# A helical minibinder against the flagellar chaperone FliS

## The starting design

The starting design was a 91-residue minibinder that lay with its first two helices against a largely helical surface of its target, the flagellar secretion chaperone FliS from an unclassified member of the Acidobacteriota. None of these binders was made or assayed, and all structures and outcomes are computed predictions.

Target sequence: MVHASRAAQHYVQTQVRSSSPLELVVMLYDGAIRSVTTALDAMARGDIRTRRDAISKALAIVGELQGTLNMERGGEIAERLDALYTWMTDSIVEATVKQDPKPLEDVRRILDVLRDGWQQIAARPVPEPVA

Starting binder sequence: MKEELLEELFEGSDVDPIQFAIAKSAAKILLEYEDEINSEAFLYALEILVSYKKYLKKKGNYEGLYFFYKALKEFSKKVRKKIIEKIKEDE

Modelled complex:
């Protein structure tokens, strides 16, 4: 049973014709990376309101990624990825509480690696027959 | 260059492409954090990579296991030792 959030529903609606679950995941990763980058930039210049809004959005998107993960199909690897998403949200909160950009920089690096992996699969033309 | 070799070495036949992509990403994270082998980022990626080895074994995918262990030789000695320790711990 798949339960999509409002943000995921907006992305799905824009991508209905060519979209796949993988394209939705990549779009969510892009949003999370943008939000974390905005938060890091705001932290560096002391813009507390922008940082708070960006952190809130980053938490929401990572929660959506975690919520769309299908544990019934993923097995043990999905369980470990679920634990990684939990660690990401904990790290985002830690960065805010300690006013330390390091945990947030780590989250961005890991999101970047994972996004690249998902994007490579989503970009492959083999699953969509042309003729 | 290391990334290209890891991609080639992890391309075993008859694997779920999603699980393969996640495992490959975990291997890349281990490489990026090779100087911080006790960091939480390293340890979470380590658990993902080892779970992929378990998946291969449960499927009886011995070609995939051959490539998995071959790919370990592309890691530094300290990272390889940590991976092997985790595999033995879970067995």
């Amino acid at each position: 049973m798949v339960h999509a959030s409002r943000a995921a529903q907006h992305y799905v609606q824009t991508q209905v014709r060519s979209s796949s679950p993988l394209e939705l995941v990549v779009m969510l990763y892009d949003g999370a990376i943008r939000s974390v980058t905005t938060a890091l930039d705001a932290m560096a210049r002391g813009d507390i309101r922008t940082r708070r809004d960006a952190i809130s959005k980053a938490l929401a998107i990572v929660g959506e990624l975690q919520g769309t993960l299908n544990m019934e199909r993923g097995g043990e690897i999905a369980e470990r990825l679920d634990a990684l998403y939990t660690w990401m949200t904990d790290s985002i909160v830690e960065a805010t509480v300690k006013q330390d950009p390091k945990p947030l920089e780590d989250v961005r690096r890991i999101l970047d690696v994972l996004r690249d992996g998902w994007q490579q699969i989503a970009a492959r033309p083999v699953p969509e027959p042309v003729a | 260059m290391k990334e290209e070799l890891l991609e080639e070495l992890f391309e075993g036949s008859d694997v779920d492409p999603i699980q393969f992509a996640i495992a490959k990403s975990a291997a890349k994270i281990l490489l990026e954090y090779e100087d911080e082998i006790n960091s939480e980022a390293f340890l979470y990626a380590l658990e993902i990579l080892v779970s992929y080895k378990k998946y291969l074994k449960k499927k009886g995918n011995y070609e995939g296991l051959y490539f998995f262990y071959k790919a370990l030789k592309e890691f530094s000695k300290k990272v390889r030792k940590k991976i092997i320790e985790k595999i033995k711990e879970d067995e």

Binder helix 1 ran along the target from R109 to I121, with I18 and I22 against target W118 and with K28 and E32 forming salt bridges to target D116 and R109. Helix 2 covered the stretch from target E76 to W87. Each variant was compared with its parent, the best design up to that point, and replaced it only if it ranked higher.

## Helix 2 and the target surface from E76 to W87

For I48A with K58D, the model expected binding to fall sharply. Binder I48 had rested against target R80 and L84, whereas K58 had no stable partner. The variant could not be placed reliably on the target, perhaps because alanine left a hollow in the nonpolar interface, although K58D may have contributed.

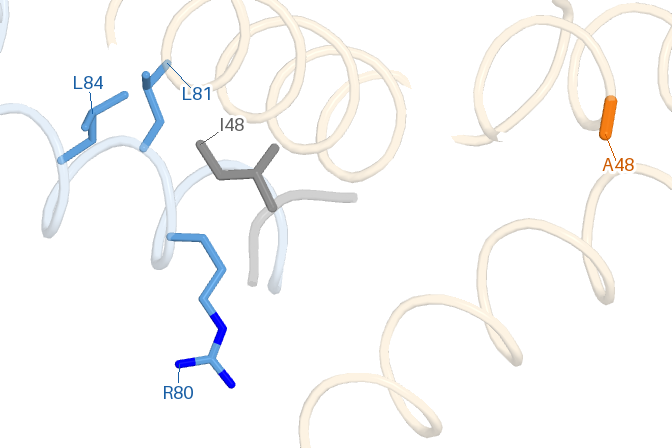
I48A near target R80, L81 and L84, with the variant laid onto the earlier pose, the old side chain gray, the new one orange and target residues blue. These views use one predicted model apiece and draw its polar contacts as dashes; the discussion ignores those that don't recur across predictions.

With Y44E and Y52A in the sequence, predicted affinity was much lower, and again no dependable complex emerged. Binder Y44 had covered target A83, L84 and W87, and Y52 had leaned on I77. Removing both rings, and putting a charge against a hydrophobic patch, probably gave up much of the buried surface.

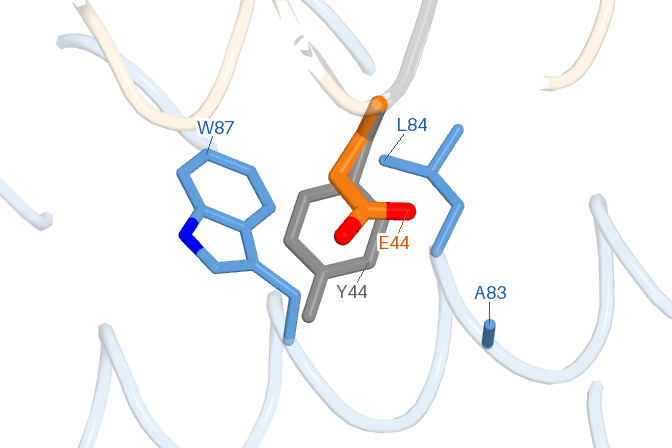
Y44E near target A83, L84 and W87, with the variant laid onto the earlier pose.

E47T and Y55K, both in helix 2, greatly weakened modelled binding and left the pose uncertain. Binder E47 had formed a salt bridge with target R80, while Y55 had only grazed I77. Threonine is a poor helix former, and lysine brought positive charge near target arginines, but the two effects could not be separated.

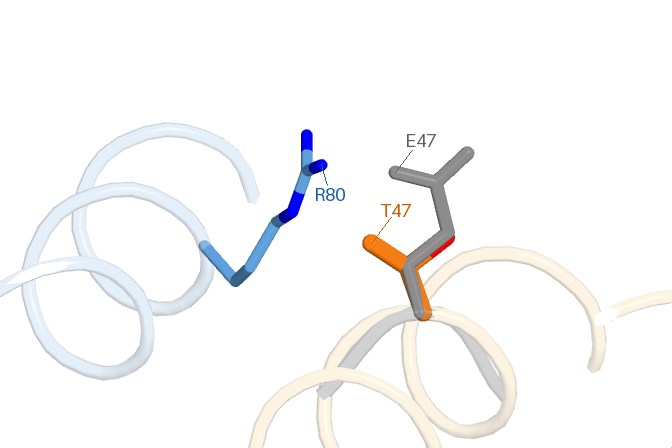
E47T beside target R80, with the variant laid onto the earlier pose.

## Contacts around target E76, I77 and W118

For I18M with Q19N, binding was expected to rise, and this variant became the parent. The partners in the target did not change: M18 lay against L22 and W118, and N19 against I77. Flexible methionine or the shorter amide may have fitted more comfortably, but the contacts alone did not explain the gain.

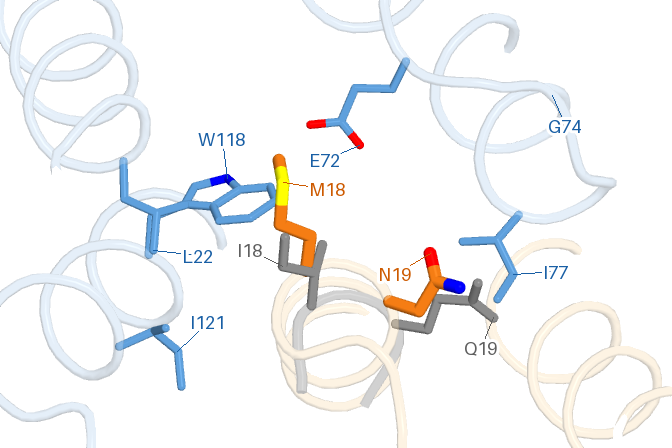
I18M and Q19N among target L22, I77, W118 and neighboring residues.

Once E4L and K54Y were introduced, computed affinity was lower. Binder position 4 had no lasting target contact in either form. K54 had made a salt bridge with target E76, which tyrosine merely brushed. That loss plausibly outweighed the new contacts from binder F20 to target I121 and from binder A41 to target I110.

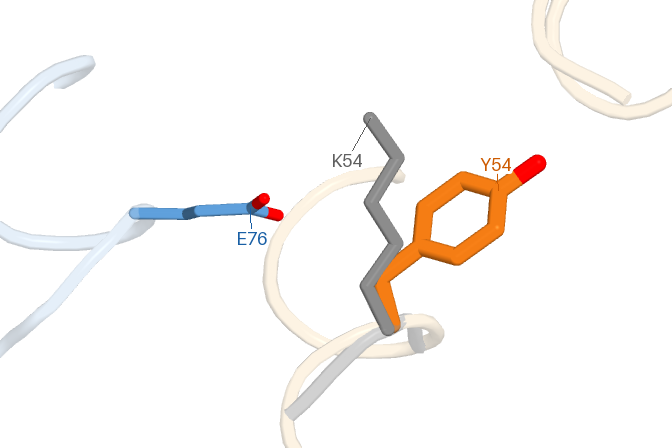
K54Y beside target E76.

The pair I22F and Y33D severely weakened predicted binding, leaving no trustworthy pose. Binder I22 had sat among target I77, L81 and W118, where a phenyl ring may have been too large. Y33 had contacted target R109 and hydrogen-bonded to D106, which an aspartate would tend to repel. Either mutation could have been responsible.

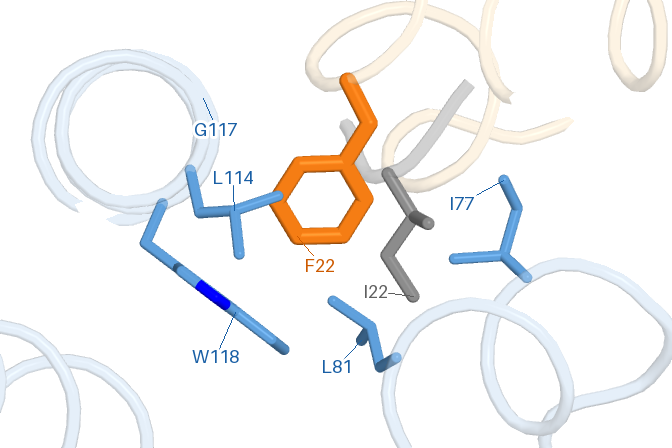
I22F among target I77, L81, L114, G117 and W118.

For E4W with Y55R, the model anticipated a steep fall in binding and found no convincing placement. Binder E4 had been outside the interface, but Y55 lay against target I77 in this parent. Both lysine and arginine at position 55 had now accompanied large losses, suggesting a poor site for positive charge, though neither was tried alone.

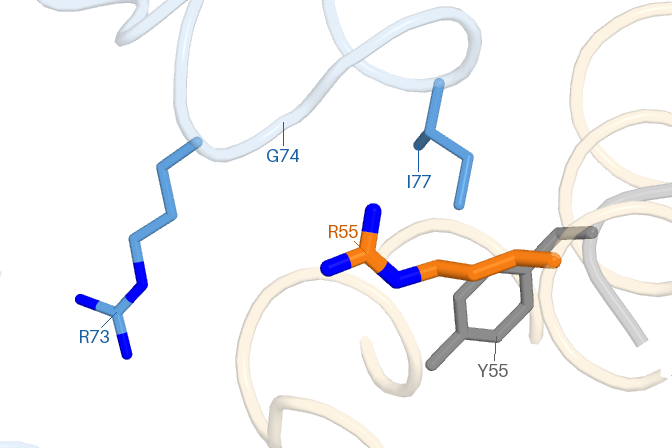
Y55R near target R73, G74 and I77.

With E3K and S51A in place, predicted affinity was higher, and both were carried forward. Binder K3 made a salt bridge to target D116, where E3 had had no regular partner. A51 kept serine's contacts with target E76 and I77, and may have helped by favoring the helix and removing a hydroxyl from a close-fitting site.

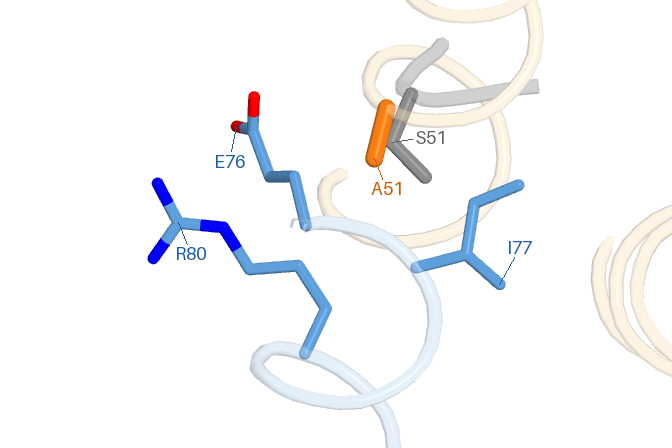
S51A facing target E76, I77 and R80.

E7F and K54E together markedly weakened modelled binding. Binder E7 had only skimmed target Q120, and phenylalanine found no consistent contact. Glutamate at position 54 lost the salt bridge to target E76, which it would be expected to repel. Together with the K54Y variant, this pointed to a preference for positive charge here.

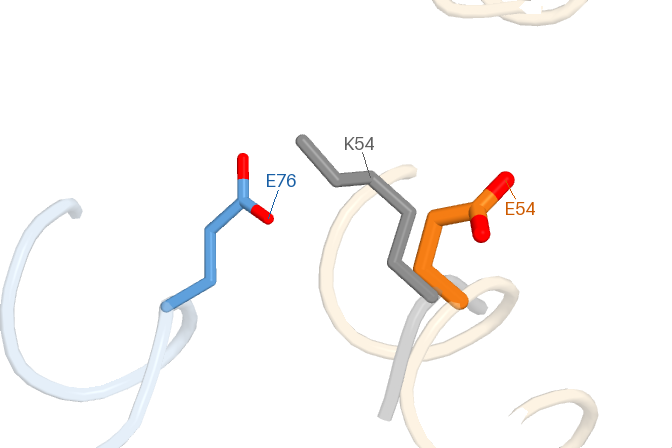
K54E near target E76.

## The margins of the interface

For D14E, V15Q and K77P combined, binding was predicted to fall. None of these binder positions held a sustained target contact before or after, so the interface offered no explanation. Proline at binder position 77 may have disturbed helix 4.

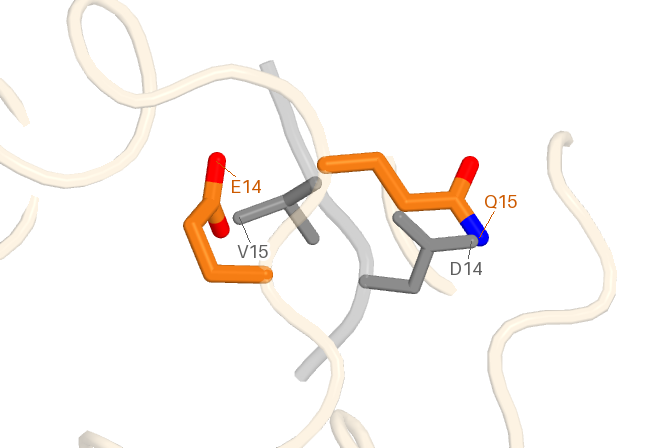
D14E and V15Q, with no target residue close enough to be drawn.

Once P17L and E47S were present, expected affinity was higher, giving a new parent. Binder P17 had hardly reached target I121, whereas leucine settled against both I121 and R124, plausibly burying more surface. S47 remained against target R80 without the salt bridge, so that charge pair was evidently dispensable in this combination.

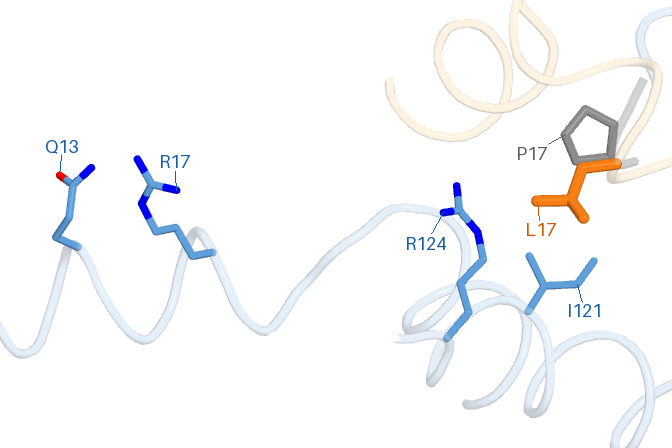
P17L near target Q13, R17, I121 and R124.

The combination of D16E, I22A and E36K strongly weakened predicted binding, and the pose became unreliable. In the parent, binder D16 had no steady partner, I22 contacted target I77, L81 and W118, and E36 lightly touched target K102. Lost nonpolar contact and a charge reversal near a lysine were both possible causes, and the variant could not distinguish them.

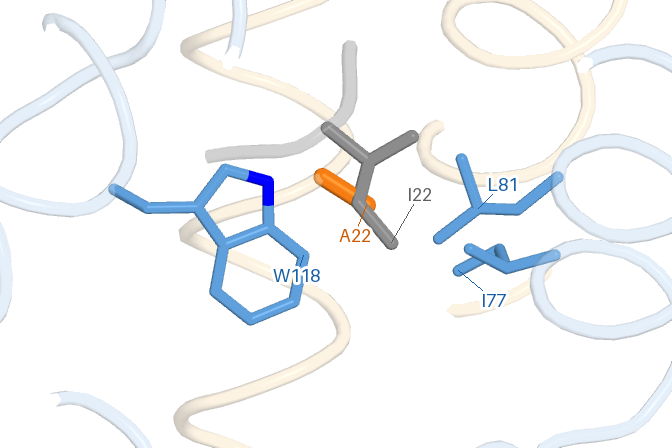
I22A facing target I77, L81 and W118.

For N38P with K77P, the model expected binding to drop considerably. P38, in a binder loop, gained contacts with target W87 and D106 that asparagine had lacked. However, binder Y33 lost its hydrogen bond and contact with D106, and E40 its hydrogen bond to W87. The rigid proline may have displaced these neighbors, while K77P, still away from the target, may again have strained helix 4.

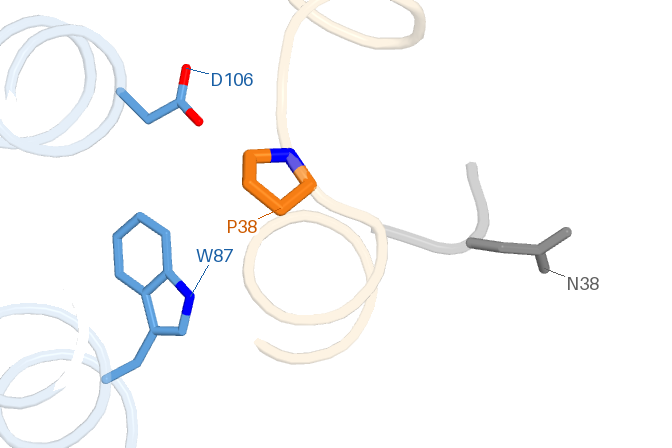
N38P near target W87 and D106, with the old binder laid onto the new pose.

## Helix 1 and its neighbors along the target groove

With V15Q and K24Y in the sequence, computed affinity was higher, and both were retained. Binder Q15 touched target G74 as well as R73, which V15 had reached in this parent. Y24 kept lysine's hydrogen bond to target Q120 and spread its ring over G117, Q120 and I121, probably exploiting the flat surface at the glycine. The pose shifted: binder L17 and F20 gained contacts with target L22 and I121, respectively, and S25 a hydrogen bond to the W118 backbone. Further along, binder K28 and I29 left target V113 and I110, and Y33 lost its bond to D106.

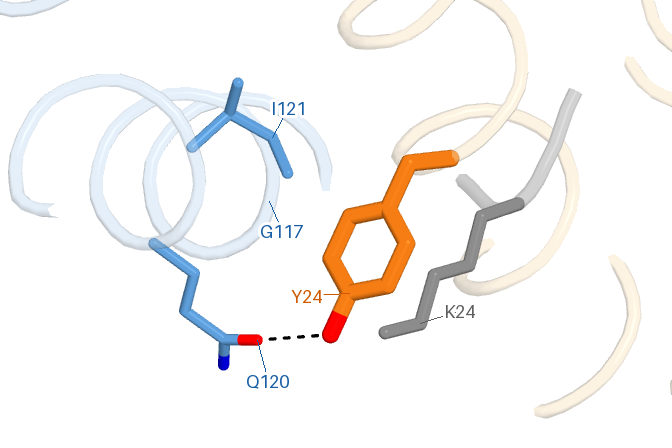
K24Y beside target G117, Q120 and I121.

N19M and I22K, both in helix 1, greatly weakened predicted binding. Binder M19 lost asparagine's contact with target I77. K22 abandoned the pocket formed by target I77, L81 and W118 for G117 and I121, as might be expected of a charge avoiding burial. The binder moved, and its Q15 parted from target G74.

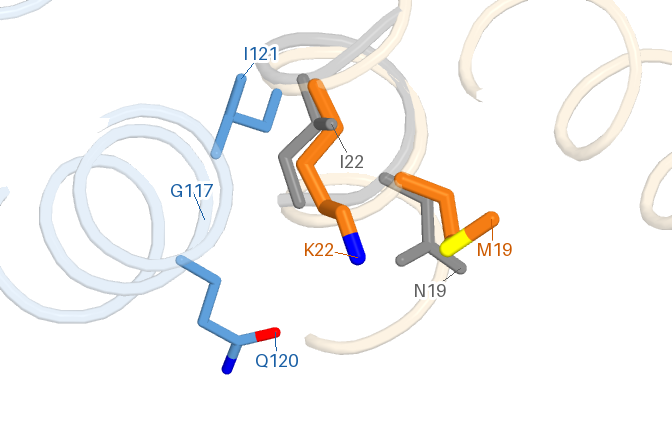
I22K and N19M with target G117, Q120 and I121, the old binder laid onto the new pose.

For K28Q with E40L, binding was expected to fall. Binder K28 had lain against target D116 and G117 and formed a salt bridge with D116, but in the shifted pose glutamine only grazed V113 and G117. L40 contacted target W87 just as E40 had, making the lost charge pair the likelier cause.

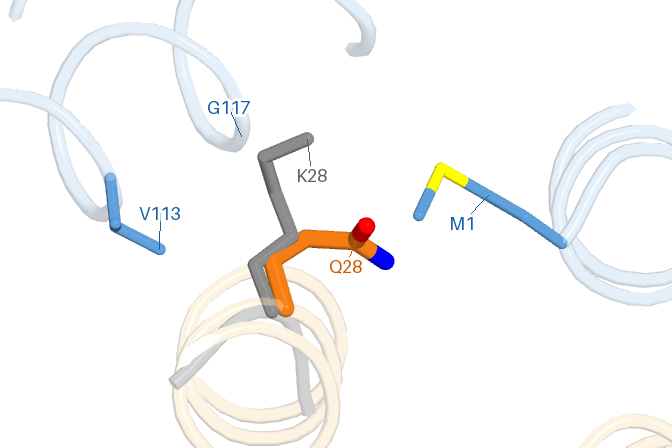
K28Q near target M1, V113 and G117, with the old binder laid onto the new pose.

Once N19W and A51Y were introduced, predicted affinity was far lower, with no credible pose. Binder N19 had fitted against target I77, and A51 against E76 and I77. Large aromatic rings at these close approaches probably held the helices away from the target, although either might have sufficed.

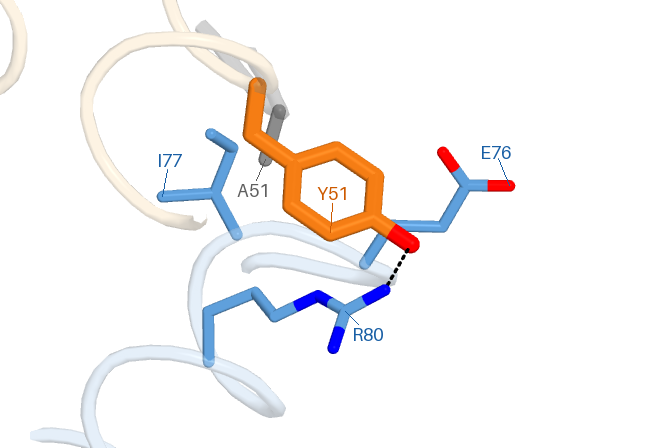
A51Y facing target E76, I77 and R80.

The set I22A, I37V and D90E strengthened modelled binding and became the parent. Binder A22 retained only faint contact with target I77, L81 and W118, and position 37 stayed clear of the target. E90, in helix 4, formed a new salt bridge with target R80 despite lying near E76. Binder S25 gained a further hydrogen bond to W118, and S47 exchanged its packing against R80 for hydrogen bonds. These polar gains may have compensated for the smaller side chain. The earlier loss with I22A therefore probably reflected its companion mutations or its different parent.

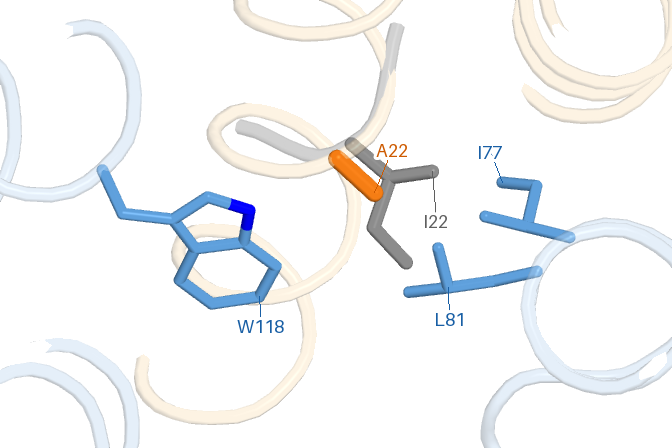
I22A facing target I77, L81 and W118.

For F10S with E32S, the model expected binding to hold roughly steady, and the parent was kept. Binder S10 lost phenylalanine's contacts with target R17 and S18. S32 preserved the backbone hydrogen bond to target R109 but lost the salt bridge and the packing against R109 and V113. These peripheral contacts apparently contributed little.

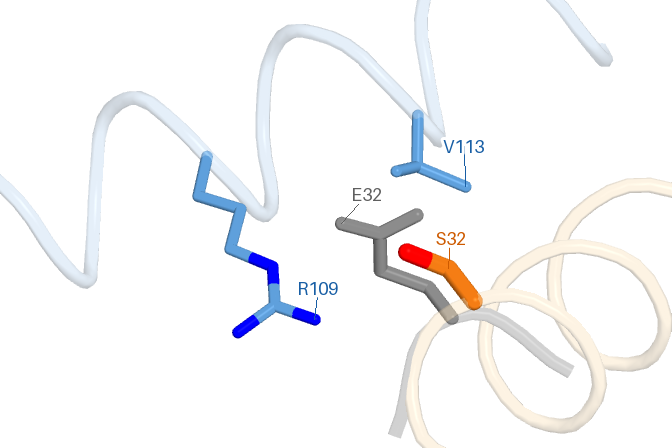
E32S near target R109 and V113.

## The resulting interface

The best design carried E3K, V15Q, P17L, I18M, Q19N, I22A, K24Y, I37V, E47S, S51A and D90E. Its interface was modelled with confidence, and its predicted binding was far better than that of the starting design.

Final binder sequence: MKKELLEELFEGSDQDLMNFAAAYSAAKILLEYEDEVNSEAFLYALSILVAYKKYLKKKGNYEGLYFFYKALKEFSKKVRKKIIEKIKEEE

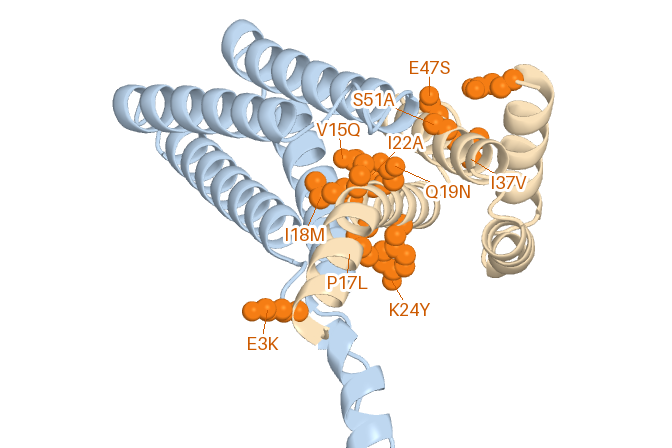
The whole final complex, with the target pale blue, the binder pale orange and side chains that differ from the start shown as orange spheres.

Although mutations were never tested singly, the predictions favored a consistent pattern. On binder helix 1, they favored nonpolar L17 and M18 against target R124, L22 and W118, a tyrosine at position 24 across target G117 to I121, and a small hydrogen-bonding residue at position 25. On helix 2, they favored keeping Y44 and I48 over target L84, and Y52 and Y55 against target I77. Compact side chains suited binder positions 19 and 51, and position 22 accepted isoleucine or, in the right setting, alanine.

Around this core, the predictions favored lysines at binder positions 28 and 54, opposite target D116 and E76, and polar partners for target R80 from binder S47 and E90. They disfavored variants with bulky rings at binder positions 19, 22 or 51, a charge at 22, 44 or 55, an acid facing target E76 from position 54, or proline in helix 4.